# Fitting a minibinder to a helix and its flanking loops on a ROK family protein

A surface of small, mostly nonpolar side chains bordered by charges poses an awkward chemical problem: a binder must fit closely enough to exclude water without burying an unpaired charge. The target here, a ROK family protein from Actinomyces, presents such a surface along a helix and the strands and loops beside it.

Target sequence: MGHPADLSECSRPKGRAVALGVDVGADGMTAVVSDGRGRVVRSLERPVPEDCRSDGRRLAEEIGGAVASLCASAVDELADEGKDRTAQAPALIVGVCVPGVVDEDRGQICRSAALGLQDVPLASHVSRFLPVPAESAKVLLYQDARCGAWAESRWGAGGASCLYLSIGKSIASAVLLDGVPAPGGDRAGQVGQVLVSDPDWSGERARLEDVASVDAMVGRYTAGIVDDSAASLNSSDGFSTGGTGFSASGLESLLSAMRSGDREARRVWDTGLDALADLIARGAGLLGPLDVVVSSELTRAGEAVFLEPLRGRVADLMAGLSAPSLLPARLGKTGSALGASGRALEDWQ

Starting minibinder, 84 residues: SELAKEVQRKLRKARRLYNRAKKTGKLSKEEFQELFQIFVELFMPAFAGVVDSEMTKDDIEFLKKLGKFLLEFGKKKGYKPYPA

This is the structural model for those sequences.
Amino acid sequence: MGHPADLSECSRPKGRAVALGVDVGADGMTAVVSDGRGRVVRSLERPVPEDCRSDGRRLAEEIGGAVASLCASAVDELADEGKDRTAQAPALIVGVCVPGVVDEDRGQICRSAALGLQDVPLASHVSRFLPVPAESAKVLLYQDARCGAWAESRWGAGGASCLYLSIGKSIASAVLLDGVPAPGGDRAGQVGQVLVSDPDWSGERARLEDVASVDAMVGRYTAGIVDDSAASLNSSDGFSTGGTGFSASGLESLLSAMRSGDREARRVWDTGLDALADLIARGAGLLGPLDVVVSSELTRAGEAVFLEPLRGRVADLMAGLSAPSLLPARLGKTGSALGASGRALEDWQ
Amino acid sequence: SELAKEVQRKLRKARRLYNRAKKTGKLSKEEFQELFQIFVELFMPAFAGVVDSEMTKDDIEFLKKLGKFLLEFGKKKGYKPYPA
């Protein structure tokens, strides 16, 4: 399907407004300015200060600061061939996305464990910290996985209908049907919170994201090494780098250990994939075999180590039913922010 | 033309504050916030490819300089671009 959105109303957002997108996570935020056609014109990344945790107004202030800095830093990216416009467009349109449960219609965080927030009217708070009067701005709030899905569907790996699966510090999902996030209430897509069998403790249960998120698999491997004092394989290979660089350093250590034949690393990886495959197969049973777009650092392991074994597991669990295609996401770390900007541009109208 | 008068009023104020701040190094917190607001209101539509017909090429170049100045001055003084 060529460029229906590119040549229609979406290909050039009426030439009157630029949307910014801000993707907020526990460890940092990414802000983007988009051309409205899927291109990130400028981006910046900032940490989220610790004092923003459990303080929605402090977080909103940091978001406002990021927006102001982005505007000022984008001066050299100006396209100078626009046409005069006199419409009443806002000076700023800002899409913000966050993890957790979001009432998108009210612009309110219902609950975000990652941010330590509950019942925060974040869109309203952010509008007070922008460098323009509130009547000159429009701020919209979204769930982050829905924004990632939206962007991948339009400009990335997914088609108009897909299941988007985000695997990082936590696990979240979104379903798109005909280019629109499927209705399912504020809690739809919180698959990481659902209990599954705990592969490390027989007879126990754990949250899916405590089994198969990037951080969980790294942490499970580290814990297994400490508990297994007889395991020289982990002592010699898994920690020779001594990495404490959060998920990136720890993931490389896990993958290196697996390549070296470390049994605990392989067990953690395999049980993580088992849990992910179970989720995907059950989703396919409910939704039909929609393409699954997988957004995760786990893809750095390579197709032979991550997606191919995952596809095999899913096919086995489908037991003769049509298995969905599993596709790596294409937009990278700015994808959710880009989606937030794109949704905001469409929704303010 | 009422819109055009407002744009020109904002540009004149921004140039006066900018020039004074460049010469003296002094800009109150309130003046900084007002200057940042003018910058956003006039520049961001142009960034979207919508150029206000009342703004000249020199005005656009001024706004580019203003954006860079605001970023640097705000960092130096610890000013925020918005009311607390």

Every structure and every effect on binding described below comes from a computational model, and none has been measured. Each mutant is made from, and compared with, the incumbent, meaning the best design so far. Mutated residues always belong to the binder, and their contact partners to the target.

## 1. F36W+V51N+Y82I

In the starting design, Phe36 rests against the target's Ala68 and Pro131, Val51 grazes its Gly82–Asp84 loop, and Tyr82 meets its Glu61 and Phe129. The mutant shows a large predicted loss and is discarded. It cannot be placed reliably on the target, perhaps because tryptophan crowds one contact while isoleucine takes a ring away from another.

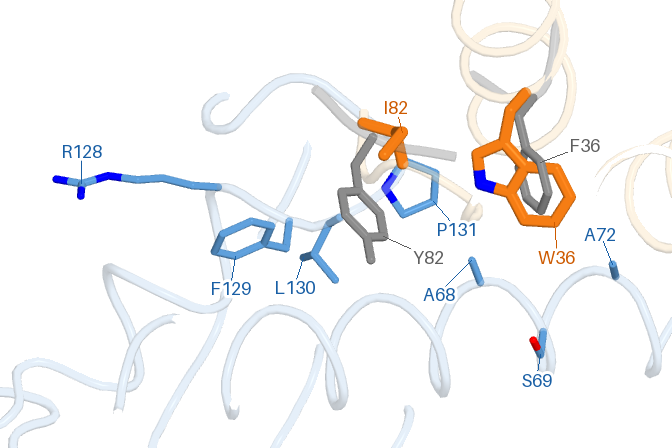
F36W and Y82I are overlaid on the incumbent's pose near target Ala68, Phe129 and Pro131, with old side chains gray, new ones orange and target residues blue. Throughout, dashed lines are the polar contacts of just the one model drawn; a bond that most other predictions lack is treated as absent in the text.

## 2. Q37V+Y82H

Gln37 lies against target Val132 and Pro133, and Tyr82 against Glu61 and Phe129. Predicted affinity decreases sharply, and the binding geometry becomes uncertain. Valine has less reach than glutamine, and histidine is smaller than tyrosine, so either could loosen the fit along this edge.

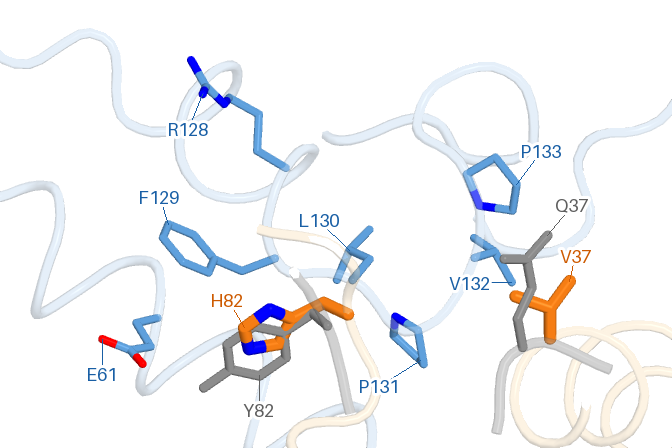
Y82H and Q37V appear with target Glu61, Phe129, Val132 and Pro133.

## 3. V40L+S53L+Y82L

Leucine replaces Val40, which sits among target Leu92, Pro131 and Val132; Ser53, which has no lasting partner; and Tyr82, beside target Glu61 and Phe129. A large predicted loss follows, with no dependable arrangement of the complex. Added hydrophobicity is apparently not enough, possibly because leucine reproduces neither valine's compact shape nor tyrosine's flat face.

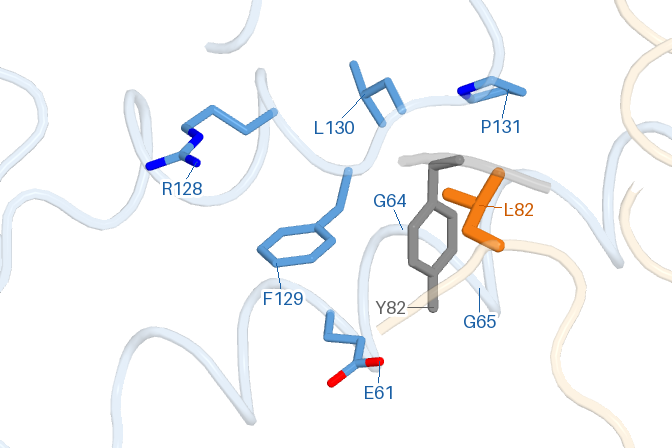
Y82L is shown beside target Glu61, Gly64, Gly65 and Phe129.

## 4. Q37I+K68L+Y82L

Lys68 touches target Val75 and forms a salt bridge with Asp76. Gln37 adjoins target Val132 and Pro133, and Tyr82 adjoins Glu61 and Phe129. The predicted loss is again large, and the new contacts are unresolved. Leucine cannot keep the salt bridge, but that cost cannot be separated from the other mutations.

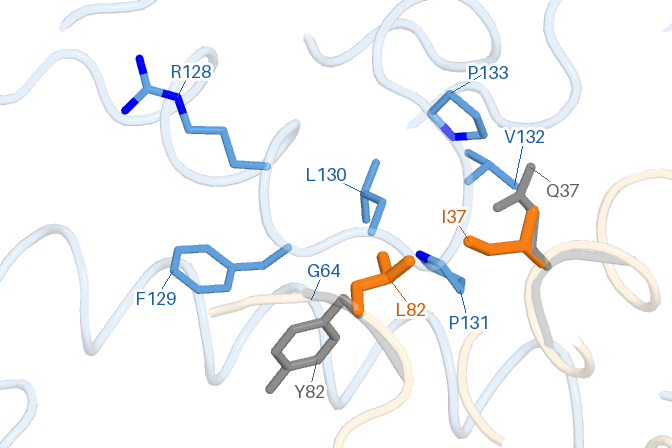
Y82L and Q37I are superimposed on the incumbent's pose by target Phe129, Val132 and Pro133.

## 5. A46V+F47I+Y82N

Ala46 only brushes target Leu78 and Ala79, whereas Phe47 nestles among Val18, Val33, Val41, Ala74, Glu77 and Leu78. Tyr82 contacts target Glu61 and Phe129. Predicted affinity decreases greatly, leaving no trustworthy placement. Isoleucine may fit poorly in the nonpolar pocket between the target's strands and helix, although the ring at binder position 82 disappears too.

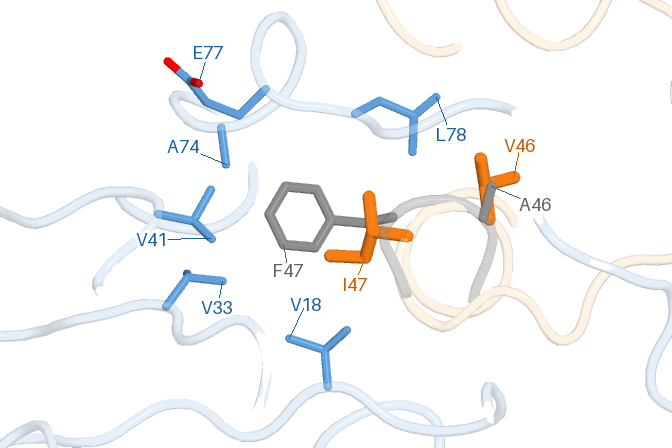
F47I and A46V are laid onto the incumbent's pose among target Val18, Val33, Val41 and Leu78.

## 6. F36W+A48F+V51K

Larger side chains replace Phe36, next to target Ala68 and Pro131; Ala48, next to Ala17 and Val18; and Val51, at the fringe of the target's Gly82–Asp84 loop. The result is a large predicted loss without a well-defined complex. F36W also occurs in mutant 1, making crowding by tryptophan a plausible shared cause, though neither mutant isolates it.

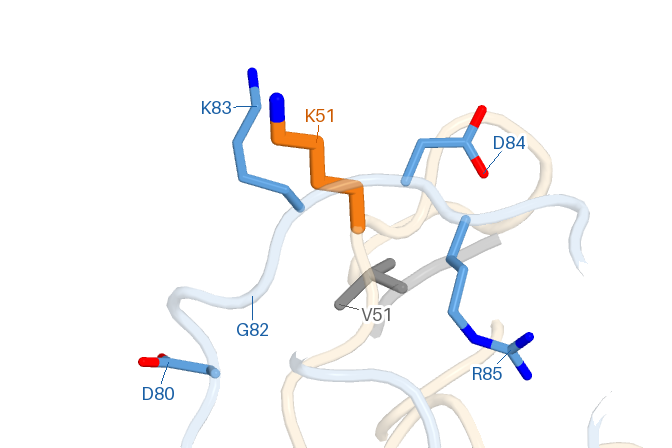
V51K is overlaid on the incumbent's pose near target Gly82, Lys83 and Asp84.

## 7. F47W+V50E+Y82K

Phe47 occupies the target's valine-lined pocket, Val50 leans on its Arg16 and Arg85, and Tyr82 meets its Glu61 and Phe129. Predicted affinity decreases steeply. The new glutamate and lysine could in principle pair with opposite charges nearby, but no reliable structure supports this. Exposed salt bridges often contribute little and may not repay disturbed aromatic packing.

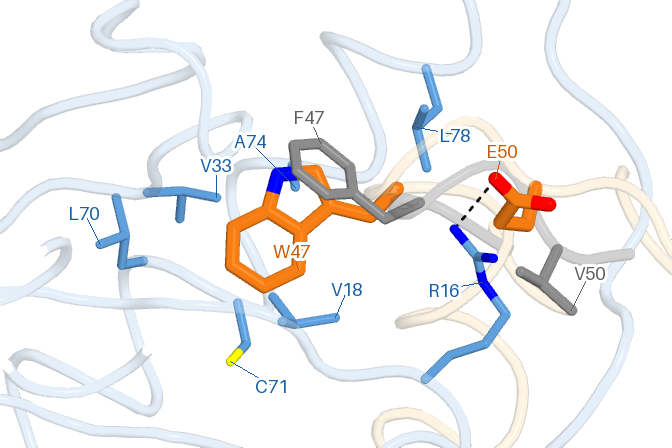
F47W and V50E are drawn with target Arg16, Val18, Val33 and Leu78.

## 8. A48R+K68V+L71F

Ala48 touches target Ala17 and Val18, Lys68 engages Val75 and Asp76, and Leu71 lies on Ser69. This mutant gives a clear predicted loss, though a smaller one than its predecessors. Its position on the target is still uncertain. Placing a charge beside nonpolar strand residues and removing a salt bridge are both possible costs.

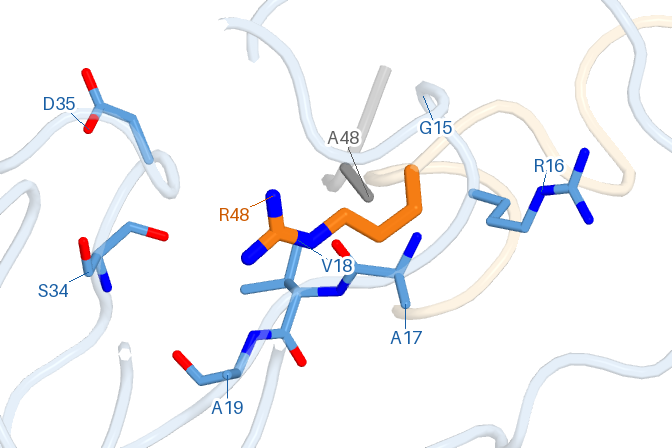
A48R is superimposed on the incumbent's pose beside target Arg16, Ala17 and Val18.

## 9. F47M+V50M+K64Q

Phe47 sits in the pocket, Val50 against target Arg16 and Arg85, and Lys64 along Val75 and Leu78. The predicted loss is large, and no new contacts can be assigned. Methionine keeps position 47 nonpolar but is flexible and lacks a ring, which suggests, without establishing, that the pocket selects for shape.

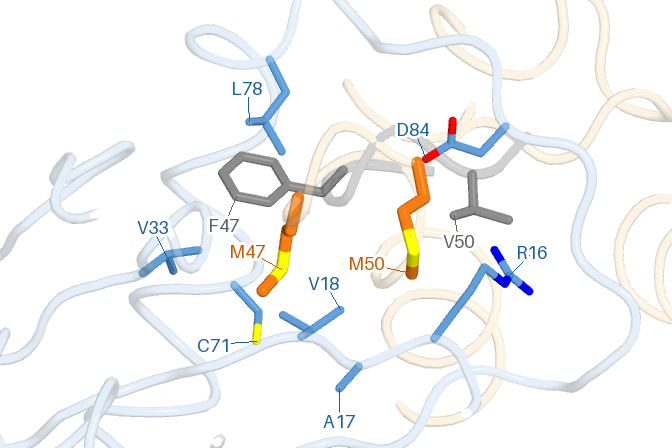
F47M and V50M appear among target Arg16, Val18, Val33 and Leu78.

## 10. A46Y+I60F+K64L

These mutations surround target Leu78, which Ala46 and Ile60 skim and which Lys64 contacts along with Val75. Predicted affinity decreases markedly, and the model finds no convincing docking geometry. A light contact need not mean spare room: the added rings may hold the binder away from the end of the target helix.

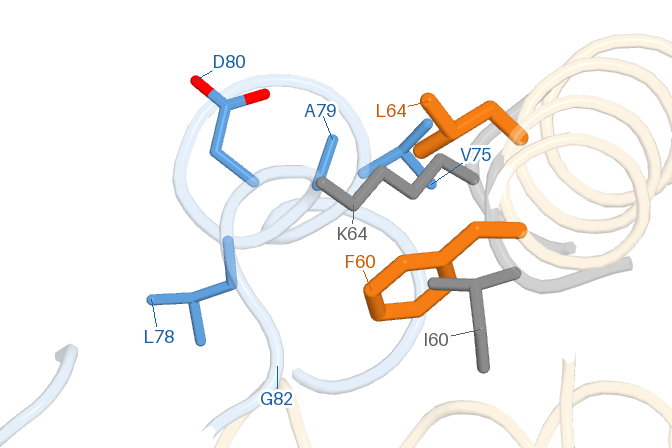
K64L and I60F are shown near target Val75, Leu78 and Ala79.

## 11. V50E+K64M+Y82N

Val50 borders target Arg16 and Arg85, Lys64 borders Val75 and Leu78, and Tyr82 borders Glu61 and Phe129. A large predicted loss results, and the interface is poorly defined. V50E and Y82N have each appeared in an earlier losing mutant, so either may contribute, but there are no dependable contacts to decide the matter.

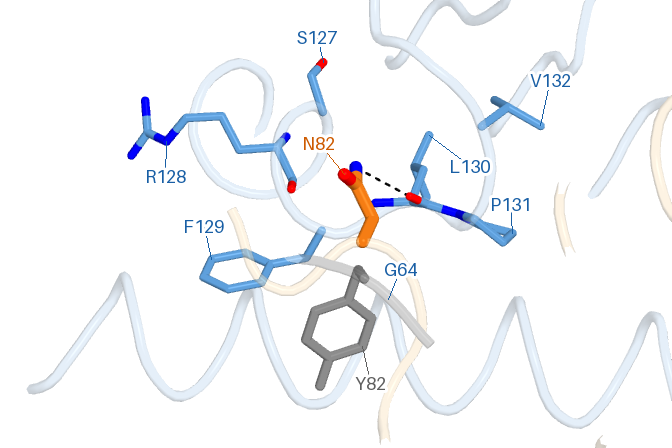
Y82N is drawn beside target Gly64, Phe129 and Leu130.

## 12. F43Y+M44Y+Y82R

Phe43 covers target Val75 and Leu78, Met44 touches Cys71, and Tyr82 abuts Glu61 and Phe129. Predicted affinity decreases by a wide margin, with no credible bound arrangement. The new tyrosines would bring bulk and hydroxyl groups into the nonpolar center, where hydrogen-bond partners are probably scarce.

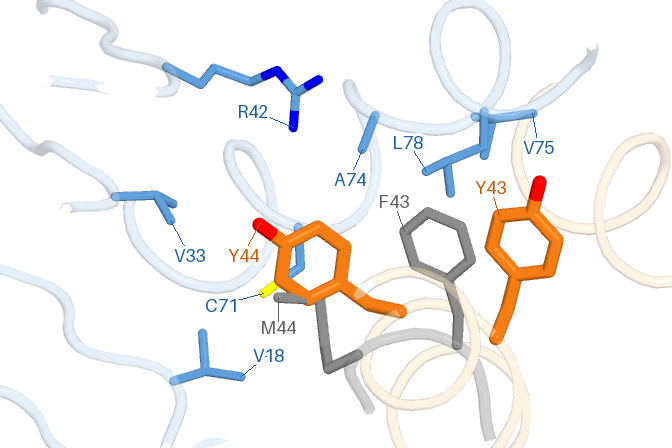
M44Y and F43Y appear with target Val18, Cys71, Val75 and Leu78.

## 13. F47L+V50E+Y82L

The residues replaced are Phe47 in the pocket, Val50 by target Arg16 and Arg85, and Tyr82 by Glu61 and Phe129. With another large predicted loss, the starting design remains the incumbent. The mutant's placement is unreliable. Leucine joins isoleucine, tryptophan and methionine at position 47, a pattern consistent with a preference for phenylalanine, although each comes with other mutations.

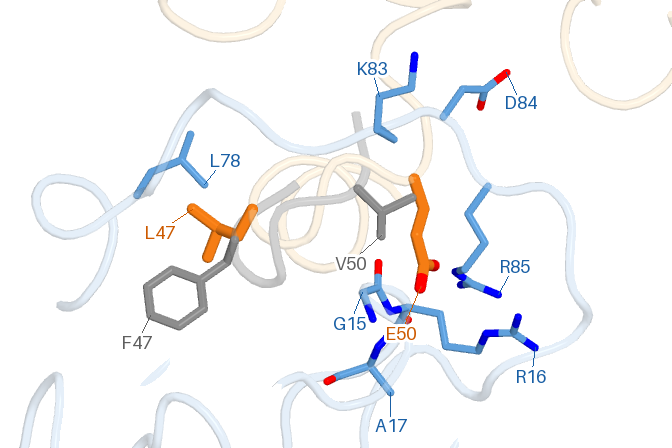
F47L and V50E are overlaid on the incumbent's pose near target Arg16, Leu78 and Arg85.

## 14. P45I+D52N

Neither Pro45, in the binder's second helix, nor Asp52, in the following loop, keeps a steady hold on the target. The mutant gives a large predicted gain and becomes the incumbent, carrying both mutations forward.

Ile45 now meets target Pro90, and Asn52 meets Lys83. Elsewhere, binder Leu3 reaches target Ala89 and binder Gln37 reaches Pro131, while binder Val40 trades Leu92 for Cys71. The binder's Phe36 and Met44 let go of target Pro131 and Cys71, respectively.

Replacing proline restores a backbone amide hydrogen and may steady the helix, while isoleucine supplies nonpolar surface. Asparagine removes a negative charge near a target loop containing Asp80, Glu81 and Asp84, which may ease repulsion. Either mutation, or both, could account for the gain.

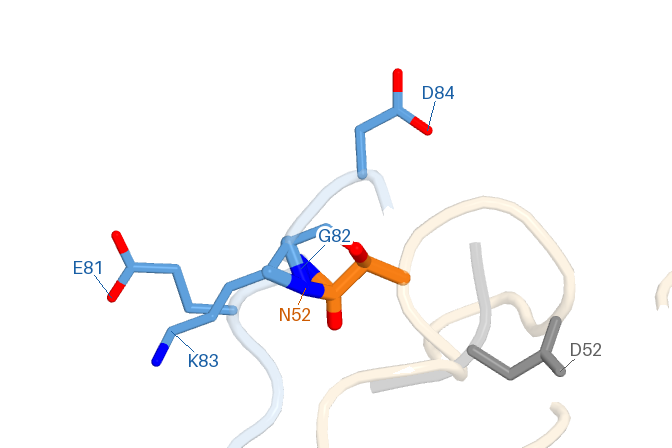
D52N is shown by target Glu81, Lys83 and Asp84, with the old binder laid onto the new pose.

## 15. F43M+A46Y+Y82K

In the new incumbent, Phe43 spans target Cys71, Ala74, Val75 and Leu78, and Ala46 rests on Leu78. Tyr82 contacts target Glu61 and Phe129 and hydrogen-bonds to the Glu61 backbone. Predicted affinity decreases sharply, so the mutations are dropped. No secure binding mode emerges. Losing rings along the target helix and crowding its Leu78 are both plausible causes.

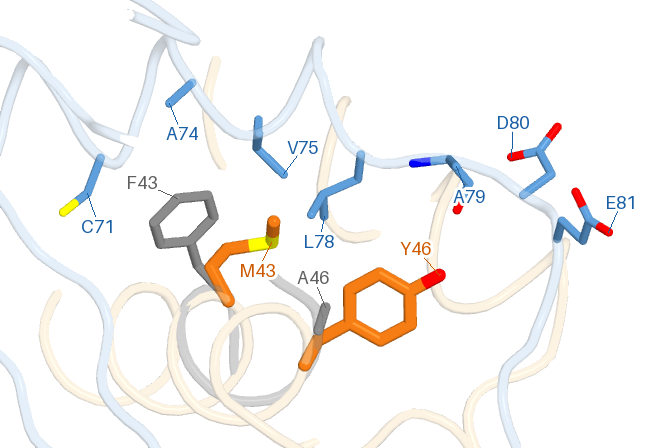
F43M and A46Y are superimposed on the incumbent's pose along target Cys71, Ala74, Val75 and Leu78.

## 16. F32Y+A48L+Y82F

Phe32 has no persistent target partner, Ala48 now touches target Pro90, and Tyr82 lies against Glu61 and Phe129, with its hydrogen bond to the Glu61 backbone. Predicted affinity increases, and all three mutations pass into the incumbent.

Leu48 extends across target Arg16, Ala17, Val18 and Pro90, and its backbone hydrogen-bonds to Arg16. Phe82 gives up the tyrosine's hydrogen bond but adds target Gly64, Gly65 and Leu130 to its existing partners. Binder Met44 picks up target Pro90 and Ala91, binder Asn52 leaves Lys83, and Tyr32 stays off the interface.

Leucine seems to fill space that alanine leaves open, and a ring without its hydroxyl may settle closer to the glycines of the target helix. The individual contributions, including any indirect effect of F32Y, remain unseparated.

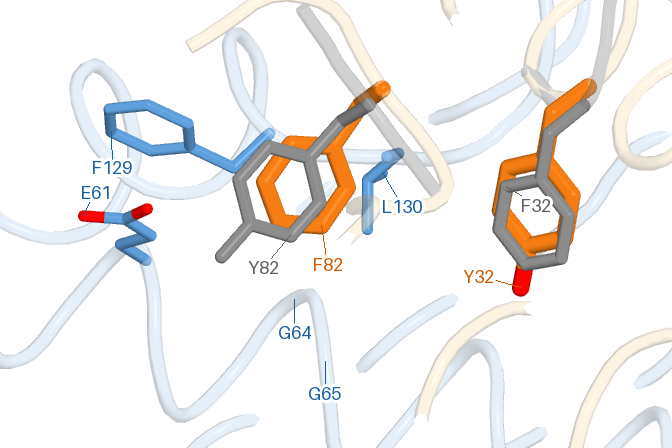
Y82F and F32Y are drawn with target Glu61, Gly64, Gly65, Phe129 and Leu130.

## 17. Q37R+V40T+L48Y

Gln37 lies along target Pro131–Pro133, Val40 touches Cys71, Pro131 and Val132, and Leu48 covers Arg16–Val18 and Pro90. The outcome is a predicted loss, and the incumbent stands.

Arg37 retains only target Pro133, and Thr40 loses Cys71. Tyr48 keeps leucine's neighbors but exchanges the hydrogen bond with target Arg16 for one to the Ala17 backbone. Binder Leu3 separates from target Ala89, and binder Met44 from Pro90 and Ala91. These more polar side chains appear to loosen the packing by more than the new hydrogen bond repays.

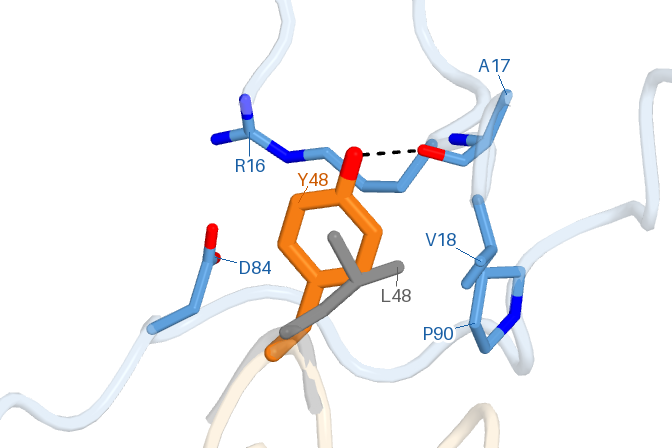
L48Y appears beside target Arg16, Ala17, Val18 and Pro90.

## The resulting design and the target's preferences

The best design is mutant 16, which carries F32Y+P45I+A48L+D52N+Y82F and shows a large predicted gain over the start, with a confidently modelled interface.

Final sequence: SELAKEVQRKLRKARRLYNRAKKTGKLSKEEYQELFQIFVELFMIAFLGVVNSEMTKDDIEFLKKLGKFLLEFGKKKGYKPFPA

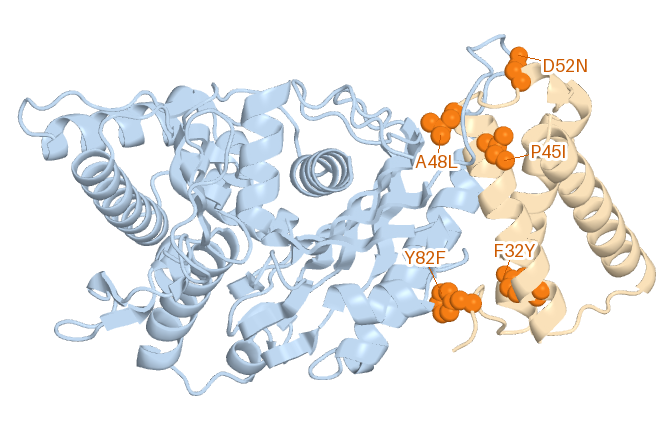
The whole final complex is shown with the target pale blue, the binder pale orange and side chains that differ from the start as orange spheres.

The predictions favor a continuous nonpolar face on the binder's second helix. Its Phe36, Phe39 and Phe43 follow the target helix from Ala68 to Leu78, its compact Val40 fits between target Cys71 and Pro131, and its Phe47 enters the pocket of Val18, Val33 and Val41. Nonaromatic, hydrophobic side chains at binder positions 44, 45 and 48 gather around target Pro90, and phenylalanine at position 82 covers the glycines beside target Phe129.

Polar groups are favored at the rim. Binder Gln37 lies along target Pro131–Pro133, a neutral Asn52 hydrogen-bonds to the backbone of target Glu81, and binder Lys57 and Lys80 pair with target Asp80 and Glu61, respectively.

Because every mutant combines mutations, advice on any single position is an inference. With that limit, the predictions argue against replacing the binder's Phe36, Phe43 or Phe47, adding bulk at 46 and 60, or putting hydroxyl groups in the nonpolar center. They also disfavor proline at 45 together with aspartate at 52, arginine or an aromatic ring at 48, glutamate at 50, and an aliphatic, charged or smaller polar residue at 82.